Our target is a Nudix hydrolase domain-containing protein from a Bacillota bacterium. The site is a patch of helix, strand and loop, where nonpolar and charged side chains lie side by side.

Here is the target sequence: MQYPKHIVYVTGIIENEQGEILMIKSSYRPGWEPPGGIVELGEDAITAVVREVKEETGYDVKITGILSVVQNTGSPGSEAKFGLVFKGEPTGGQAQTSAESLAVAWLPPDQALELIQAEGMKVRVLDALAFAGKVNFKAYISKPSFQVVRELR

And here is the starting binder, a nanobody: EVQLVESGGGLVQAGGFLRLSCELRGSTFRPGTSAWFRQAPGKEREFVAGMTSSGISFEFVKGRFTISRDNAKSTVYLQMSSLKPEDTAIYFCARRTKSRVSLDEDSFQYWGRGTQVTVSS

In silico complex, binder last:
């Protein structure tokens, strides 16, 4: 019997000394979003988020905590996903774009939210803004429309 | 000088409601995040609700407490409904001017003196 599989995503909420967060303009979907990507076989989730931030933004980062877990439960014909949202801070490097990122910027979080169009990415940044020492869990569906169906704080 | 003045606390029966107000007084209004914290006897102060300068709200008492504001009056409100004895606490208004990740109480620059809310069974 084959076990069910879920895609594991990681997202980095990287905050500089000014309180701005690291954002990319996506080449795949409208709007801006925090950097991140899929955890590959053979790497842990922290390694993955550090790698994805480097690839998409050019910055070296260290991870200082976990902010939330976000689950897209999927739908018929759509893959189920777990997202881990990490907090981190820059340790070096400099802005570089990539095939996945058309622009890289540091933005105040409330301004960053105005530029995000993907609802799942908004949830991730909103949870970071609202983090108060306890990891938040959210489950959502994205079809037929975005809907949060469970939250635990 | 900047001063935050809470009002609207009091004694209420379980299931009731209250509306707390936090008026910003002083010479300068500045954009920022406003928040409500509470501290029950013997417990650490905890975040209750907040609103950024752009109007994004965070409400930790799900379905029962709602934050709002009136910029013309420089006032932030906490609408409390379906109150329970466990909501008994001193409620503090707080404010910070910088937009930041997380709601650590140490990031808030200005604090009111607090208003007591007591919910009887």
């Amino acid at each position: 019997m084959q076990y069910p599989k879920h895609i594991v995503y990681v997202t980095g909420i990287i905050e500089n000394e000014q309180g701005e967060i690291l954002m990319i303009k996506s080449s795949y979907r409208p709007g801006w979003e925090p950097p991140g990507g899929i955890v590959e076989l053979g790497e842990d989730a922290i390694t993955a988020v550090v790698r994805e931030v480097k690839e998409e933004t050019g910055y070296d980062v260290k991870i200082t905590g976990i902010l939330s877990v976000v689950q897209n439960t999927g739908s018929p014909g759509s893959e189920a996903k777990f997202g881990l949202v990490f907090k981190g801070e820059p340790t070096g490097g400099q802005a570089q774009t990539s095939a996945e990122s058309l622009a890289v910027a540091w933005l105040p979080p409330d301004q960053a939210l105005e530029l995000i169009q993907a609802e799942g990415m908004k949830v991730r940044v909103l949870d970071a803004l609202a983090f108060a020492g306890k990891v938040n869990f959210k489950a959502y569906i994205s079809k037929p429309s975005f809907q949060v169906v469970r939250e635990l704080r | 000088e900047v001063q935050l003045v809470e009002s609207g606390g009091g004694l209420v029966q379980a299931g009731g409601f209250l509306r707390l107000s936090c008026e910003l007084r002083g010479s300068t209004f500045r954009p920022g995040t406003s928040a409500w914290f509470r501290q029950a006897p013997g417990k650490e102060r905890e975040f209750v609700a907040g609103m950024t300068s752009s109007g994004i709200s965070f409400e930790f008492v799900k379905g029962r407490f709602t934050i709002s504001r009136d910029n013309a009056k420089s006032t932030v409100y906490l609408q409390m409904s379906s109150l329970k004895p466990e909501d008994t606490a001193i409620y503090f208004c707080a404010r910070r001017t910088k937009s930041r990740v997380s709601l650590d109480e140490d990031s808030f620059q200005y604090w009111g003196r607090g208003t007591q809310v007591t919910v009887s069974s």

Numbering runs sequentially along each chain, not by an antibody scheme. Every structure and outcome here came from computer prediction, and nothing was measured at the bench. Each mutant was built on, and compared with, the best design so far, which we'll call the reference.

We began with the nanobody changes Glu59Ala + Val101Gly + Ser102Ala. Glu59, in CDR2, had no steady partner. In CDR3, Val101 touched the target's Glu15, Lys87 and Ala128, while Ser102 met Phe131 and made a backbone hydrogen bond with Ala128. This mutant was predicted to bind worse, and could not be placed reliably. Losing the valine side chain may have mattered, but no change was tested alone.

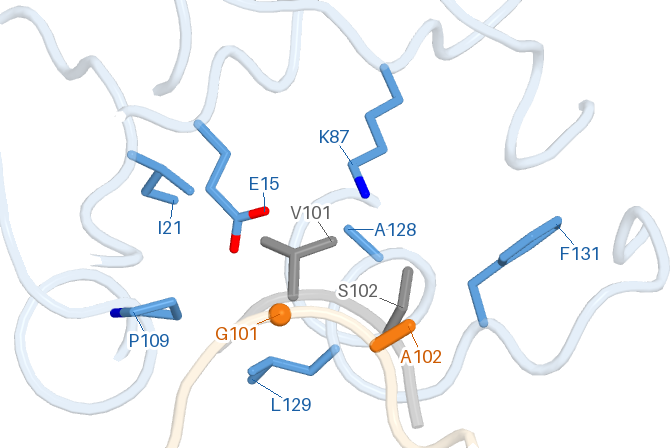
Val101Gly + Ser102Ala, overlaid on the reference pose near Glu15, Lys87 and Ala128, with old side chains gray, new ones orange and target residues blue. Here and below, any dashes link polar atoms that lie close in one sampled model; the text goes by what most predictions agree on, which may be fewer bonds.

Next came Leu103Phe, in CDR3. The leucine lay against the target's Leu129 and Ala130 and made a backbone hydrogen bond with Phe131. Predicted binding was about the same, so the reference stayed. Phenylalanine kept all those contacts, suggesting that either nonpolar side chain fitted.

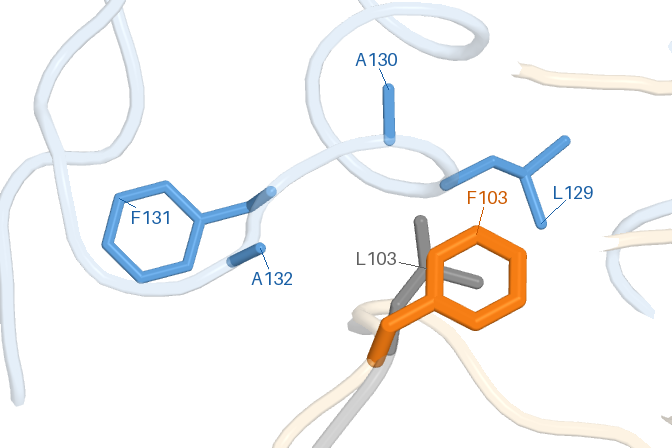
Leu103Phe beside the target's Leu129, Ala130 and Phe131.

Leu103His replaced that same leucine, over Leu129 and Ala130. The mutant was predicted to bind worse, and no dependable pose emerged. Since phenylalanine had been tolerated, histidine's polarity was a likelier problem than its ring.

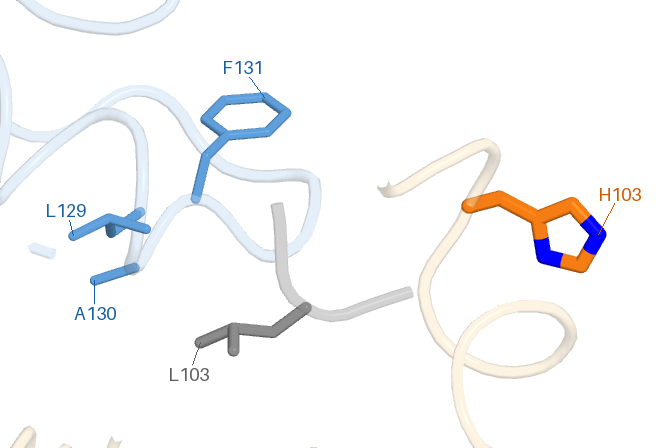
Leu103His, overlaid on the reference pose near Leu129, Ala130 and Phe131.

Then we had Phe58Val + Arg100Ile. Phe58, in CDR2, covered the target's Leu126, Leu129 and Ala130, and Arg100, in CDR3, formed a salt bridge with Glu15. The pair was predicted to bind worse, with its placement uncertain. Less nonpolar coverage, the missing charge, or both could have been responsible.

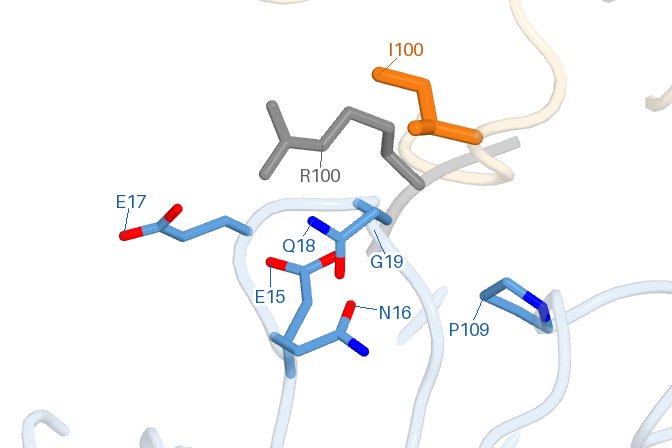
Arg100Ile, overlaid on the reference pose near Glu15, Glu17 and Gln18.

Ser99Pro + Ser102Tyr changed two CDR3 serines, the first hydrogen-bonded to the target's Asp110, the second touching Ala128 and Phe131. This mutant was predicted to bind better and became the reference. Pro99 rested against Gln18, and Tyr102 reached Leu67, Lys87, Leu129 and Phe131, although Val101 lost its backbone hydrogen bond to Glu15. Proline may have stiffened the loop, or tyrosine added useful contact; we couldn't separate them.

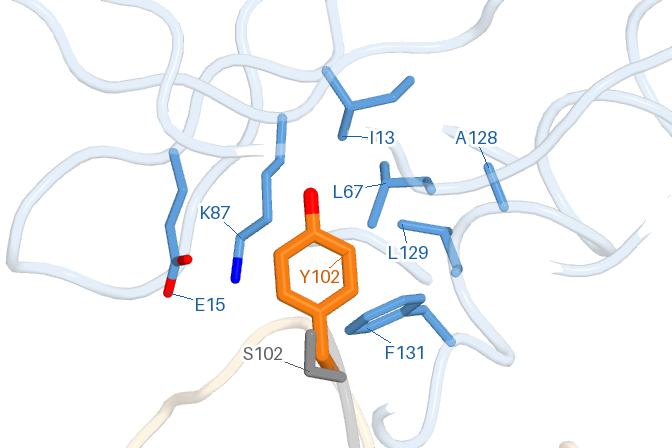
Ser102Tyr among the target's Leu67, Lys87, Leu129 and Phe131.

Val101Ile followed, with the valine now touching the target's Glu15, Gly19, Ile21 and Pro109. Better binding was predicted, and we carried it forward. Isoleucine restored the backbone hydrogen bond to Glu15 and reached Leu129, though it no longer met Ile21. Its extra carbon probably filled this partly nonpolar space more fully.

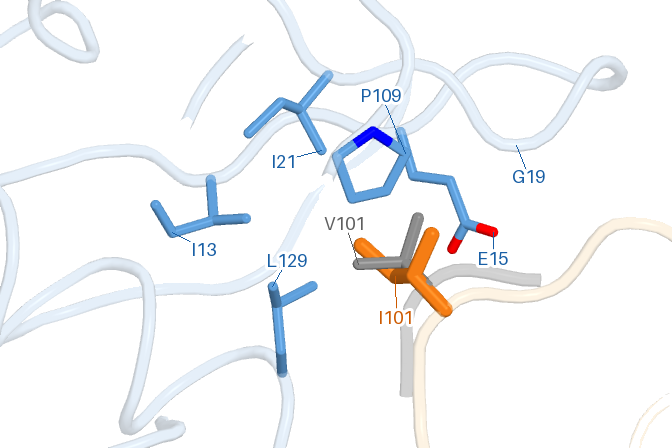
Val101Ile among the target's Glu15, Gly19, Ile21, Pro109 and Leu129.

Ile101Ser exchanged that isoleucine, wedged among Glu15, Gly19, Pro109 and Leu129, for a small polar residue. The mutant was predicted to bind far worse, and its position on the target was unresolved. Serine has the same backbone, so the loss of nonpolar bulk was the likely cause.

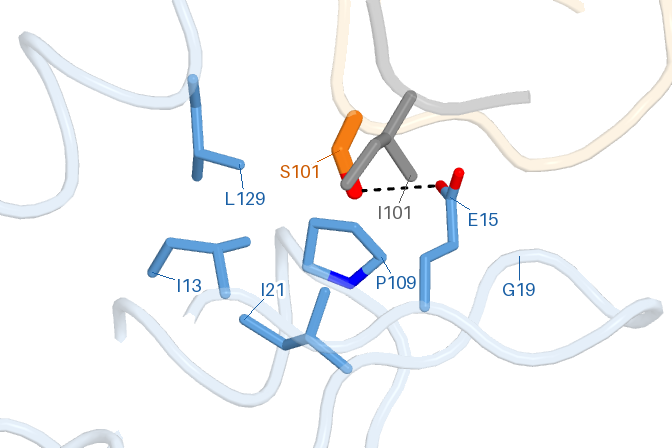
Ile101Ser near the target's Glu15, Pro109 and Leu129.

Further along CDR3 came Asp104Glu, where the aspartate touched the target's Ala132. This one was predicted to bind better and took over as the reference. Glutamate formed a salt bridge with Lys87 and lay against Phe131 and Ala132. Presumably the longer side chain brought the same charge within reach of the lysine.

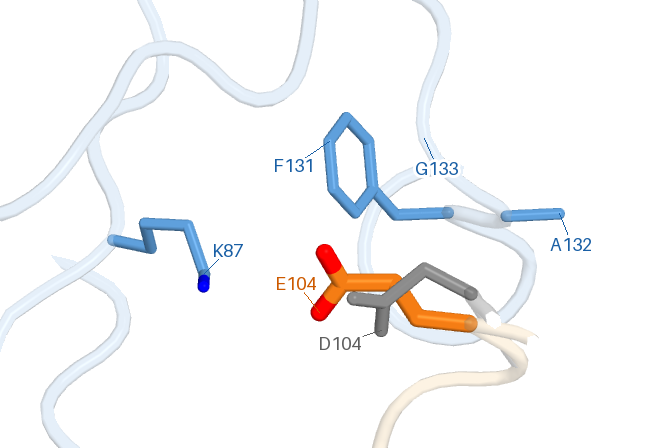
Asp104Glu with the target's Lys87, Phe131 and Ala132.

Leu103Phe then returned, with the leucine now touching the target's Ala130 and Ala132 and still hydrogen-bonded to Phe131. This time the mutant was predicted to bind better, and we kept it. Its own partners were unchanged, while the nanobody's Phe58 gained contact with Leu126 and other contacts came and went. The ring may have suited the altered loop, though the contacts didn't clearly explain the gain.

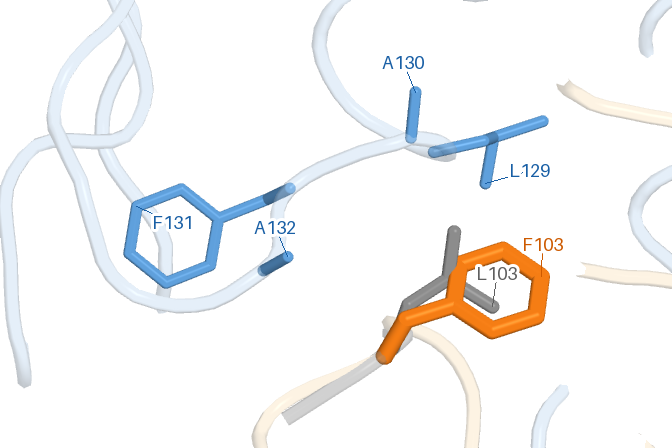
Leu103Phe beside the target's Ala130, Phe131 and Ala132.

Phe58Leu + Ile101Ala shrank two side chains. Phe58 covered the target's Leu126, Leu129 and Ala130, while Ile101 touched Glu15 and Gly19. Together they were predicted to bind far worse. Leu58 lost Leu129 and Ala101 lost Gly19. The backbone bond to Glu15 survived, and CDR2 even gained hydrogen bonds to Asp110, which apparently couldn't make up for thinner packing at one or both positions.

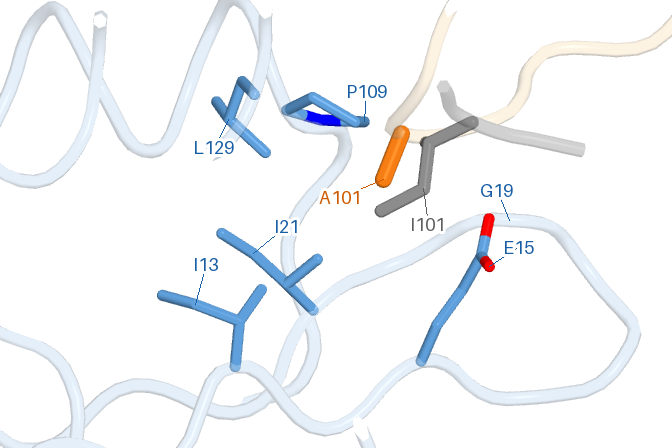
Ile101Ala near the target's Glu15, Gly19 and Leu129.

With Tyr102Arg, we replaced a ring spanning the target's Leu67, Lys87, Ala128, Leu129 and Phe131. The mutant was predicted to bind far worse, with no trustworthy pose. A positive charge beside Lys87, in otherwise nonpolar surroundings, was plausibly unwelcome.

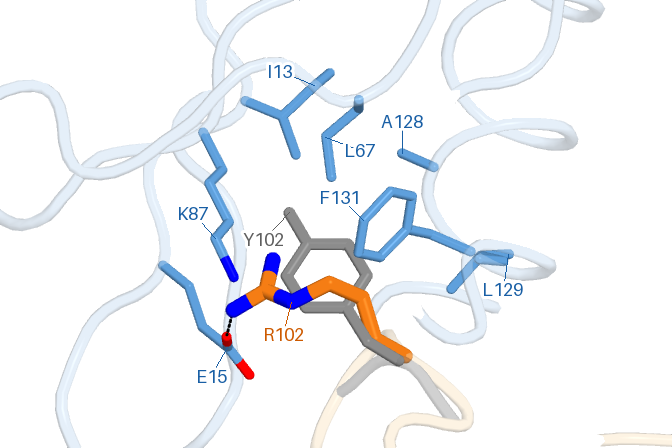
Tyr102Arg near the target's Leu67, Lys87 and Phe131.

Arg100Lys altered an arginine that by now only grazed the target's Glu15. Predicted binding was essentially unchanged, and arginine stayed. Lysine brushed Glu15 just as lightly, so the exact shape of this positive side chain seemed unimportant.

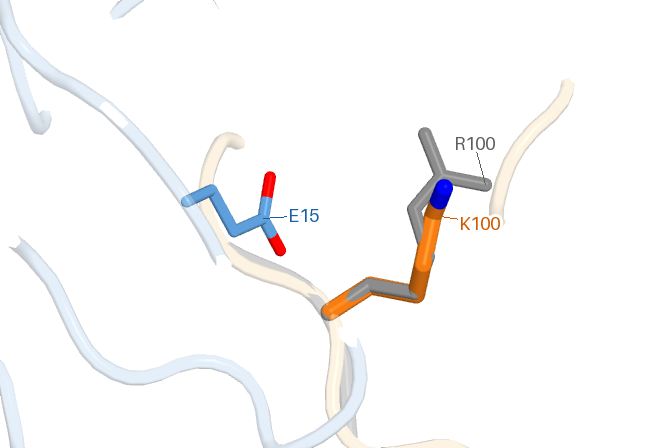
Arg100Lys beside the target's Glu15.

Glu104Pro replaced the glutamate that paired with the target's Lys87 and touched Phe131. It was predicted to bind worse. Proline made only faint contact with Phe131 and Ala132, and the missing salt bridge probably counted, as the comparison with aspartate had also suggested.

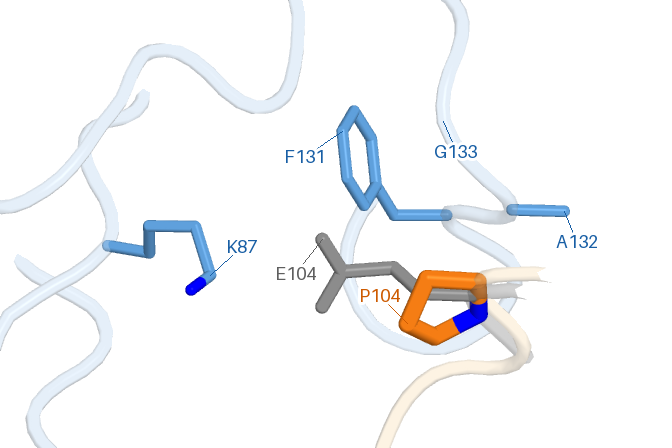
Glu104Pro near the target's Lys87, Phe131 and Ala132.

Next was Thr28Asp + Tyr102Gly + Phe108Leu. Neither Thr28, in CDR1, nor Phe108, in CDR3, had a steady partner, whereas Tyr102 spread across the target's Leu67, Lys87, Ala128, Leu129 and Phe131. The trio was predicted to bind better and became the reference. Asp28 and Leu108 made no lasting contact, and Gly102 merely skimmed the surface. Ile101 traded Gly19 for Leu129, and Arg100 came near the like-charged Lys87. Glycine may have let the loop resettle, but the contacts didn't explain the gain, and no single change could be credited.

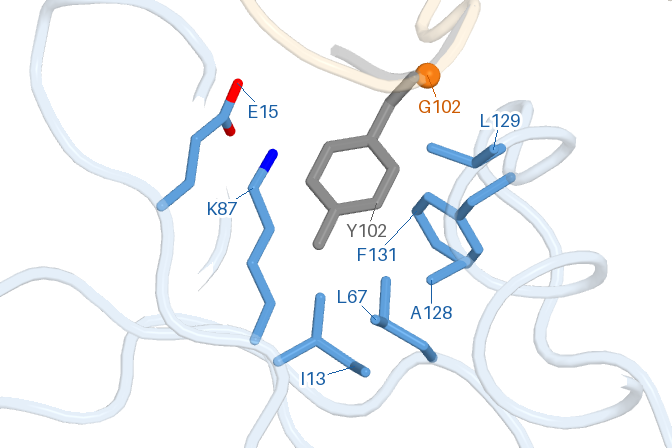
Tyr102Gly near the target's Lys87, Ala128, Leu129 and Phe131.

Arg100Tyr + Gly102Asp changed that arginine near the target's Lys87 and the glycine skimming Ala128, Leu129 and Phe131. Far worse binding was predicted, and the nanobody found no convincing placement. Aspartate may have been costly against those nonpolar residues, or losing arginine may have hurt.

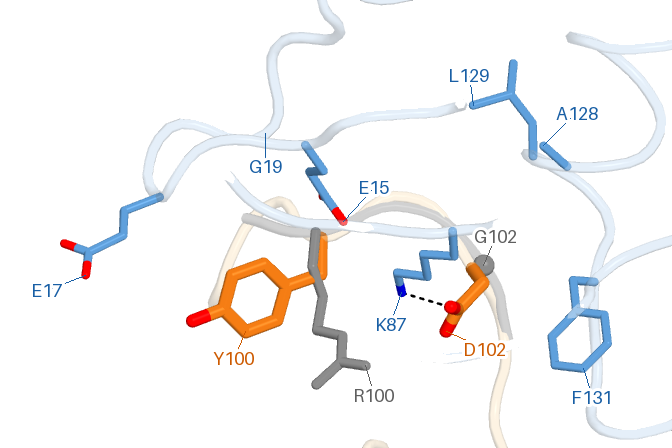
Arg100Tyr + Gly102Asp near the target's Glu15, Lys87, Ala128 and Phe131.

Gly102Ile changed only the glycine, with its light contact to Ala128, Leu129 and Phe131. This mutant was predicted to bind far worse, and its pose was uncertain. Being nonpolar was evidently not enough. Isoleucine branches next to the backbone, unlike serine, tyrosine or glycine, and may have strained the loop.

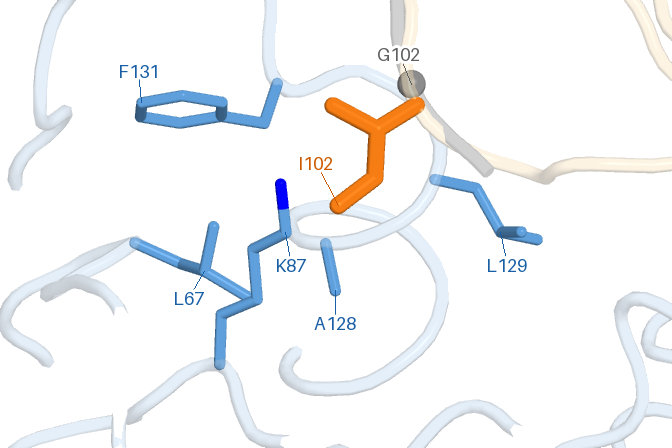
Gly102Ile near the target's Ala128, Leu129 and Phe131.

The best design therefore differed from the start by Thr28Asp + Ser99Pro + Val101Ile + Ser102Gly + Leu103Phe + Asp104Glu + Phe108Leu. It was predicted to bind far better than the starting nanobody, with a confidently modelled interface.

Here is its sequence: EVQLVESGGGLVQAGGFLRLSCELRGSDFRPGTSAWFRQAPGKEREFVAGMTSSGISFEFVKGRFTISRDNAKSTVYLQMSSLKPEDTAIYFCARRTKPRIGFEEDSLQYWGRGTQVTVSS

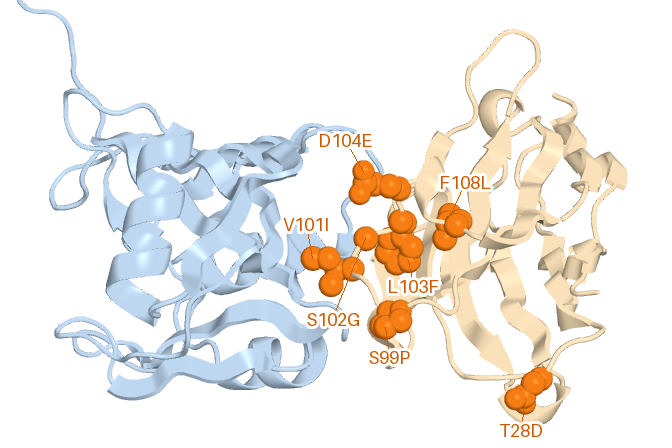
The whole final complex, with the target pale blue, the nanobody pale orange and side chains that differ from the start as orange spheres.

So what did this target want? The predictions favored nonpolar cover over its stretch from Leu126 to Ala132, with CDR3 anchored by backbone hydrogen bonds to Glu15 and Phe131. On the nanobody, that meant isoleucine at 101, phenylalanine at 103 and, judging only from paired changes, keeping Phe58. They also favored glutamate at 104, long enough to reach the target's Lys87. Arginine and lysine served about equally at 100, and the mutants lacking both fared worse, though each carried another change. Proline at 99 and glycine or tyrosine at 102 appeared in improved designs, but never as lone changes. The predictions argued against small residues at 101, charged side chains or isoleucine at 102, histidine at 103 and proline at 104.